Researcher: The target is Mediator of RNA polymerase II transcription subunit 22, from Lipomycetaceae: MSTITPNPIQQSQQRIITINQRINEAANTIVSDYTSIVALAPVAGKDRTTTATETYEIEFHATSIVRAIEDLLMVSRSLKESWILGQVASSFQMNDERA

The starting binder is a 124-residue nanobody: QLQLVESGGGLVQAGGSLRLSCTASGRTVEMGWFRQGPGKEREFVASIHVINGITYYADSVKGRFTISRDNAKNTLYLQMNSLKSEDTAVYYCAKALKVTERLGVIYNYGVDVWGKGTRVTVSS

Here is the predicted structure of the unmutated complex.
């Protein structure tokens, strides 16, 4: 029963796929939220009810942008940690092979 | 007040095609199609951002359905090809607050306005 742990190559490939998905999704979110904010910007002649609703939607999109940026920062930290750990593992493995 | 009016529903044979239309009476930014099959909850089908053109599709319709918009006519379209019996439902046009995709999962953050719905029946 092949179950428990993917081999290191499969784990690395899955991480790359997931990281790319997160980056692409965050970028799409930021672009979409920004575009929505611009489209909702106040225009002369709108009534108070329409303006209040648009203000709420603008604030919603702004909050969504902040969360997408936070996700990108988390991805950046994860990549840095993986790079550092990968360098240490490679050095250790090379020394083992010489011994 | 924004009103959404759907049209184009009907009876069609499996494997056939149908095009739904939705005319909006006012300004919209993000729009989409939802559907409710017999005995099922209303589910997301497709969405489009009318400014940046970004689209999202439910996995069940990817490659078969195409959402589009004619900004001059303020009209949203859903081209449905290769129809299956599982596509039988009432289709609703909607003004969405936001739709996004995260790790392959569609997130709908709410619908502001619903249309009346148009029935699509796919016979085998």
């Amino acid at each position: 029963m092949s179950t428990i742990t993917p081999n290191p190559i499969q784990q690395s490939q899955q991480r790359i796929i997931t990281i790319n998905q997160r980056i692409n999704e965050a970028a799409n979110t930021i672009v979409s939220d920004y575009t929505s904010i611009v489209a909702l910007a106040p225009v002369a002649g709108k009534d108070r009810t329409t303006t209040a609703t648009e203000t709420y939607e603008i604030e919603f999109h702004a909050t969504s942008i902040v969360r997408a940026i936070e996700d990108l920062l988390m991805v950046s930290r994860s990549l840095k940690e993986s790079w550092i750990l990968g360098q240490v593992a490679s050095s250790f493995q090379m020394n083992d092979e010489r011994a | 007040q924004l009103q959404l009016v759907e049209s184009g529903g009907g009876l069609v044979q499996a494997g056939g095609s149908l095009r739904l239309s939705c005319t909006a009476s006012g300004r919209t930014v993000e729009m989409g199609w939802f559907r409710q099959g017999p005995g099922k909850e209303r589910e997301f089908v497709a969405s489009i951002h009318v400014i940046n053109g970004i689209t999202y599709y439910a996995d069940s319709v990817k490659g078969r359905f195409t959402i589009s918009r004619d900004n001059a006519k303020n009209t949203l379209y859903l081209q449905m090809n290769s129809l299956k019996s599982e596509d039988t439902a009432v289709y609703y046009c909607a003004k969405a607050l936001k739709v996004t995709e995260r790790l392959g999962v569609i997130y709908n953050y709410g619908v502001d306005v619903w249309g009346k719905g148009t029935r699509v029946t796919v016979s085998s």

What does the site look like?

Modeller: It is helical. The target offers small polar residues such as Ser32, Thr35 and Ser36, hydrophobic Val31, Ala39, Leu40 and Phe60, acidic Glu25, Asp33, Glu57 and Asp71, and basic Arg22. Numbering runs sequentially along each chain, not by an antibody scheme. All structures and binding outcomes here are computed predictions, not measurements.

Researcher: What is the expected effect of the first swap, V29I, on binding?

Modeller: It is expected to enhance binding. The starting design has no reliable placement, whereas Ile29 now rests against the target's Ser36, Ala39 and Leu40. The extra methyl group probably helps fill this largely hydrophobic patch. This becomes the parent sequence, on which the next step builds.

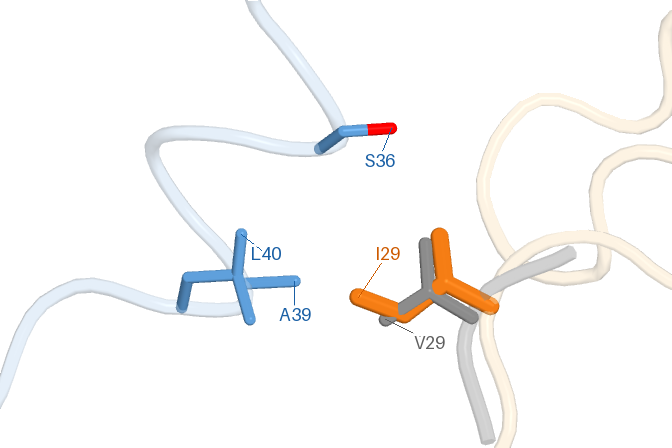
V29I, with the old side chain gray, the new one orange, and target Ser36, Ala39 and Leu40 blue. These views use one predicted model apiece and draw its polar contacts as dashes; the description keeps to bonds found in a majority of the models.

Researcher: Do R27L, I54N and R102L together make a better binder?

Modeller: No, a far worse one is predicted, with no dependable pose. In the parent sequence, Arg27 lies against target Ala39 and hydrogen-bonds to its backbone, Ile54 meets target Asn28 and Val31, and Arg102 grazes target Glu25. This step cannot divide the blame among them.

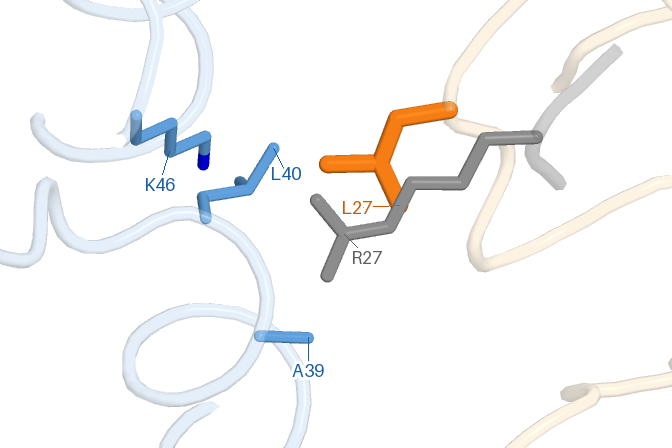
R27L with target Ala39, Leu40 and Lys46.

Researcher: Predict the consequence of I54H for target engagement.

Modeller: Probably weaker engagement. Ile54 covers the target's Asn28 and Val31, but with histidine the binder cannot be placed confidently. A polar ring seems a poor substitute for an aliphatic side chain beside valine.

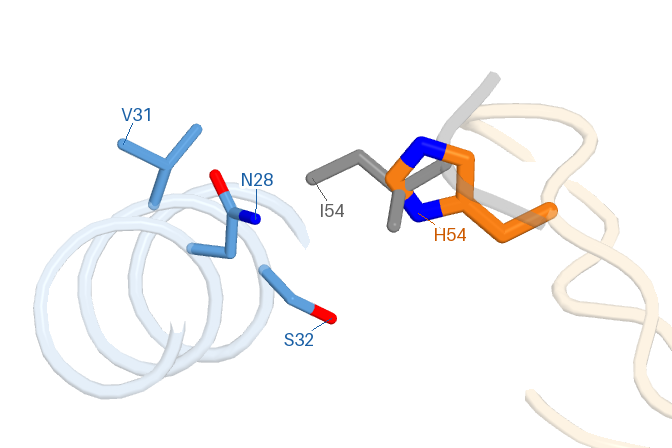
I54H with target Asn28, Val31 and Ser32.

Researcher: Is K98R neutral as far as binding goes?

Modeller: No, it's predicted to be beneficial. Arg98 keeps lysine's salt bridge to target Asp33 and its contact with Phe60, while trading a hydrogen bond to Ser64 for bonding and packing with Thr29. Elsewhere, binder Arg27 pairs with target Glu54, binder Leu97 reaches target His61, and binder Asp112 no longer sits near the like-charged target Glu57. Any of these may help, and the swap is kept.

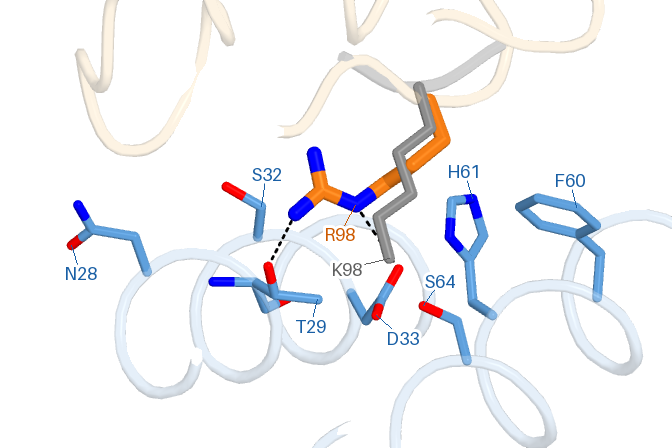
K98R with target Thr29, Asp33, Phe60 and Ser64.

Researcher: What should I expect from R98K, E101K and L103R together?

Modeller: Enhanced binding is expected. Lys98 returns from target Thr29 to Ser64, keeping the Asp33 salt bridge. Lys101 lies against target Glu25 without glutamate's charge repulsion. Arg103 keeps the backbone hydrogen bond to Glu25, but replaces leucine's packing against target Arg22 with a nearby like charge. Relief at position 101 is a plausible cause, though this step isolates nothing. All three enter the parent sequence.

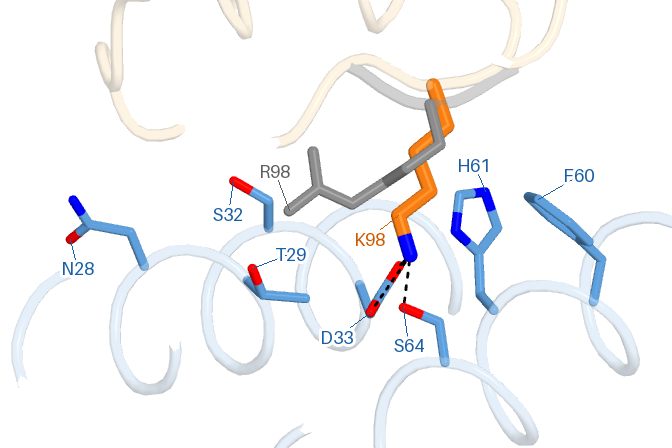
R98K with target Thr29, Asp33, Phe60, His61 and Ser64.

Researcher: Does Y109A make this a better binder?

Modeller: No, a worse one in the prediction. Both tyrosine and alanine touch target Phe60, but a methyl group presumably covers that ring less well than an aromatic side chain. Tyr109 stays.

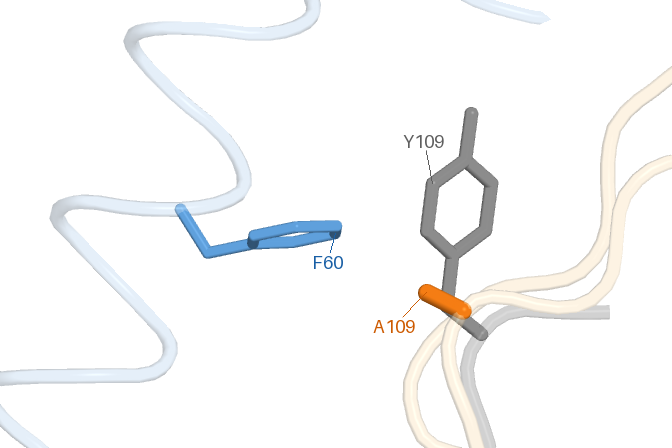
Y109A with target Phe60.

Researcher: What does K101E do to target engagement?

Modeller: The prediction is much weaker engagement. Lys101 rests against target Glu25, while glutamate hardly reaches it. The two negative charges probably keep apart.

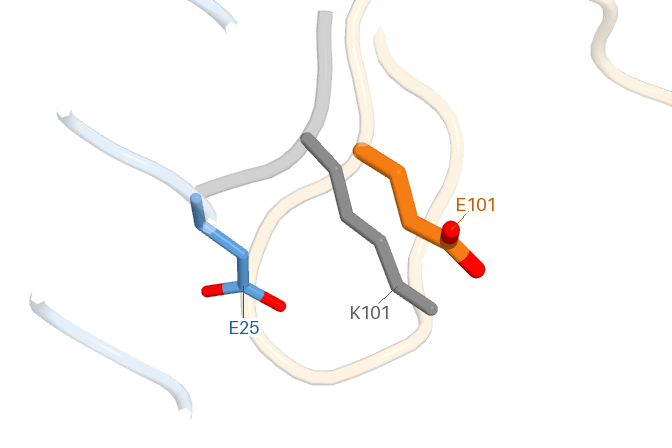
K101E with target Glu25.

Researcher: Is N108Y a neutral swap?

Modeller: No, it's modelled as beneficial. Neither residue makes a lasting target contact, so direct contacts don't explain it. Binder Leu97 gains packing against target Phe60 and His61, which suggests an indirect effect on the loop's shape. Tyr108 joins the parent sequence.

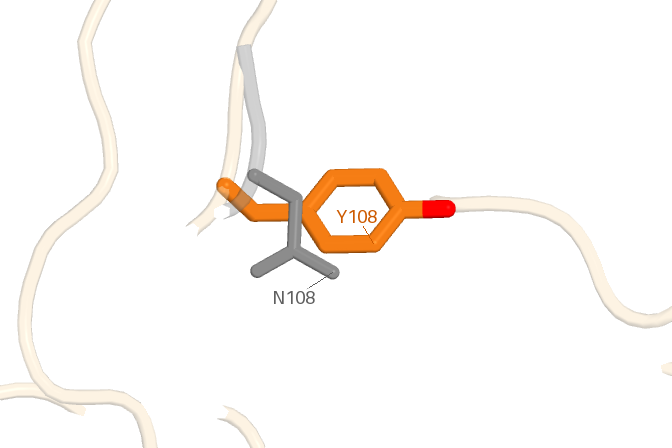
N108Y, with no target residue near enough to draw.

Researcher: Briefly, what is the expected effect of R103G?

Modeller: Essentially none is expected. The like-charge approach to target Arg22 disappears, and the hydrogen bond to target Glu25 survives because it uses the binder's backbone. The arginine side chain seems to offer little net benefit, but the parent sequence stays as it is.

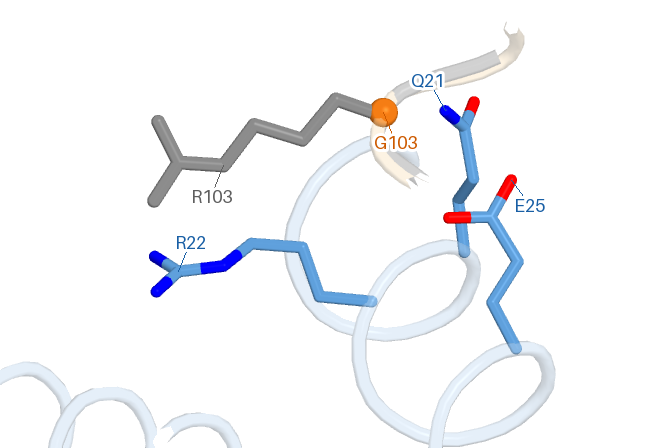
R103G with target Gln21, Arg22 and Glu25.

Researcher: Does I51N improve the binder?

Modeller: No, it is predicted to be far worse. Ile51 sits against target Thr35, whereas asparagine holds no steady contact and the binder shifts position. Nonpolar packing there may help set the binder's orientation.

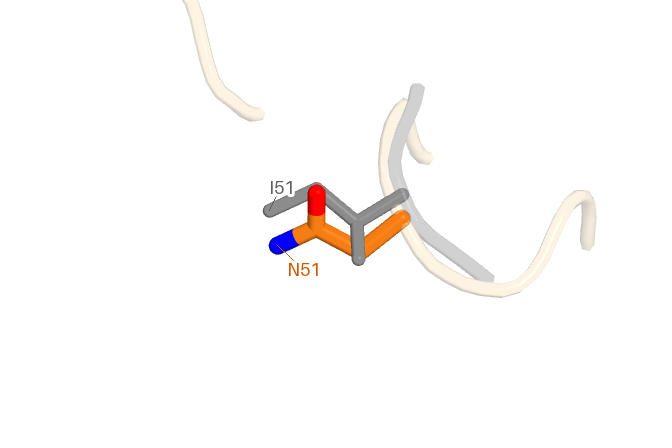
I51N, with the old binder laid onto the new pose and no target residue near enough to draw.

Researcher: Predict how Y56F affects engagement.

Modeller: Probably weaker engagement. Tyr56 only brushes target Asn28 and Thr29, and phenylalanine loses even that. The hydroxyl may suit this polar edge, though such light contact is a thin explanation.

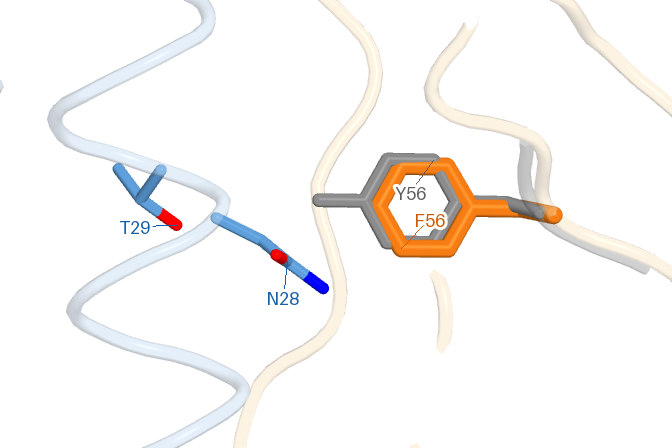
Y56F with target Asn28 and Thr29.

Researcher: Is I54S neutral for binding?

Modeller: No, it's predicted to be strongly detrimental. Serine gives up isoleucine's packing against target Asn28 and Val31. Binder His49 and Asn52 also lose hydrogen bonds to target Ser32, although binder Glu30 gains one. Taken with the histidine result, this suggests position 54 needs aliphatic bulk, perhaps partly to seat its neighbours.

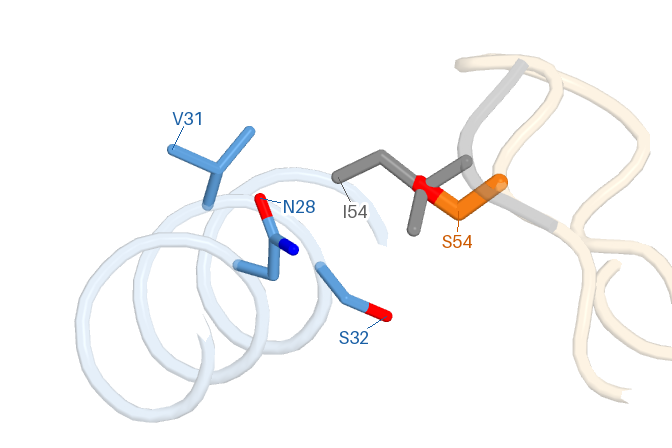
I54S with target Asn28, Val31 and Ser32.

Researcher: What is expected of K101E now that the parent sequence carries Tyr108?

Modeller: It is expected to diminish binding, plainly though less severely than before. Lysine's packing against target Glu25 gives way to two acids close together. Both backgrounds point to a charge mismatch, so Lys101 stays.

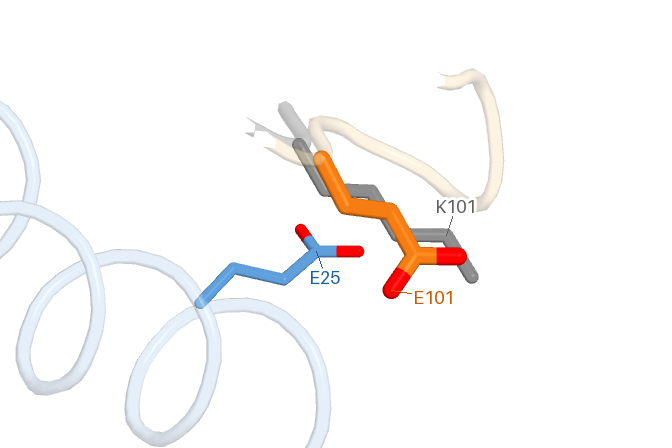
K101E beside target Glu25.

Researcher: Does H49S make a better binder?

Modeller: No, the model gives a far worse one. His49 fits against target Ser32 and Thr35, hydrogen-bonding to the Ser32 backbone and to Ser36. With serine, no trustworthy pose emerges. It is probably too short to span those partners.

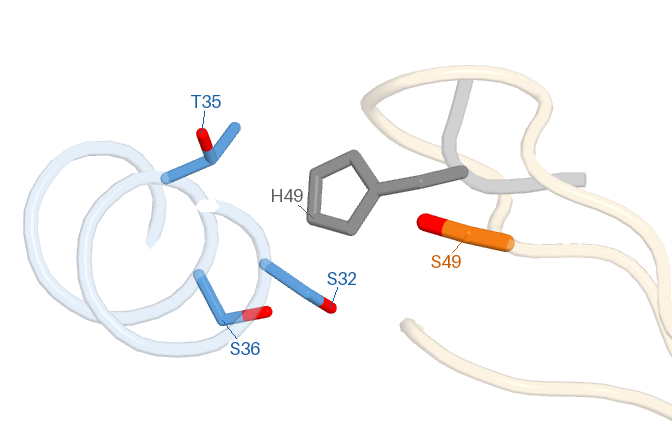
H49S with target Ser32, Thr35 and Ser36.

Researcher: What is the consequence of K98N for engagement?

Modeller: Much weaker engagement is predicted. Asparagine still touches target Phe60, but the salt bridge to target Asp33 becomes a hydrogen bond, and the bond to Ser64 is lost. Length and positive charge, which lysine and arginine share, appear to matter.

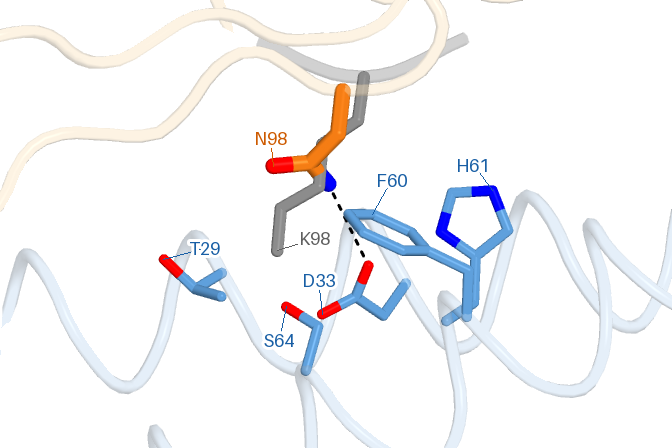
K98N with target Asp33, Phe60 and Ser64.

Researcher: Is H49T a neutral change?

Modeller: No, it's computed to be highly detrimental. Histidine's network with target Ser32, Thr35 and Ser36 again gives way to an uncertain placement. Threonine's extra methyl group apparently cannot replace the ring's reach and its two nitrogens.

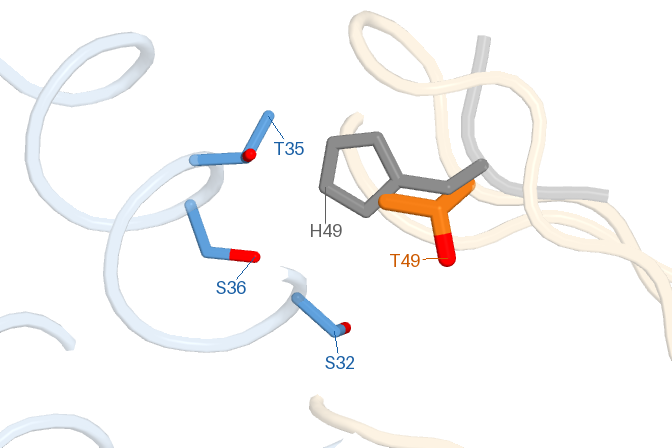
H49T with target Ser32, Thr35 and Ser36.

Researcher: What effect on binding is expected from N52T?

Modeller: No appreciable effect is expected. Asn52 touches target Val31 and hydrogen-bonds to Ser32 and Thr35, while threonine simply leans on Thr35. Binder Lys98 moves its hydrogen bond from target Ser64 to Ser32, which may compensate. The parent sequence keeps Asn52.

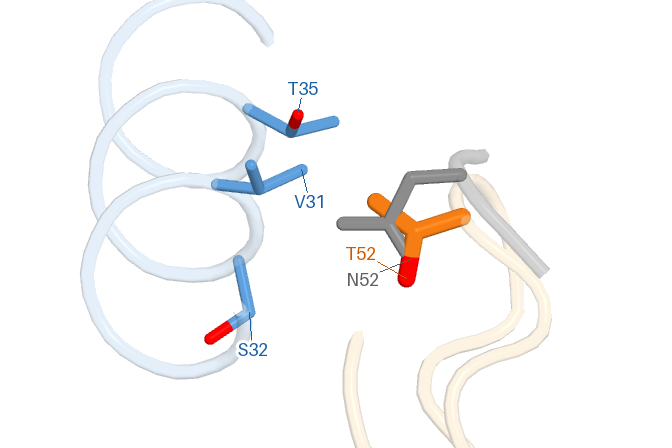
N52T with target Val31, Ser32 and Thr35.

Researcher: Which design ranks best overall?

Modeller: The one carrying V29I, E101K, L103R and N108Y, with lysine restored at position 98. It ranks far above the start, and its predicted interface is moderately confident.

Its sequence is: QLQLVESGGGLVQAGGSLRLSCTASGRTIEMGWFRQGPGKEREFVASIHVINGITYYADSVKGRFTISRDNAKNTLYLQMNSLKSEDTAVYYCAKALKVTKRRGVIYYYGVDVWGKGTRVTVSS

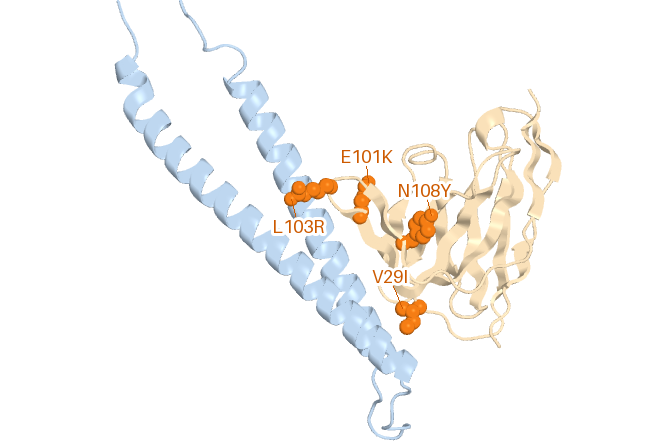
The final complex, with the target pale blue, the binder pale orange, and side chains that differ from the start as orange spheres.

Researcher: So what does this target want from a binder?

Modeller: The predictions favor aliphatic side chains at three binder positions: Ile29 against target Ala39 and Leu40, Ile51 against Thr35, and Ile54 against Asn28 and Val31. They favor histidine at 49 to bridge target Ser32 and Ser36, a long positive side chain at 98 for target Asp33, and lysine at 101 beside target Glu25. Target Phe60 is covered by binder Leu97, Lys98 and Tyr109, with Tyr108 perhaps helping indirectly. Binder Thr100 and Arg102 also bond to target Thr29 and Asp71 respectively, though no step tests either alone.

Positions 52 and 103 tolerate threonine and glycine respectively, so not every modelled contact is essential. The predictions argue against polar replacements at 51 and 54, short side chains at 49, 98 and 109, removing the hydroxyl from Tyr56, and placing an acid at 101 opposite the target's Glu25.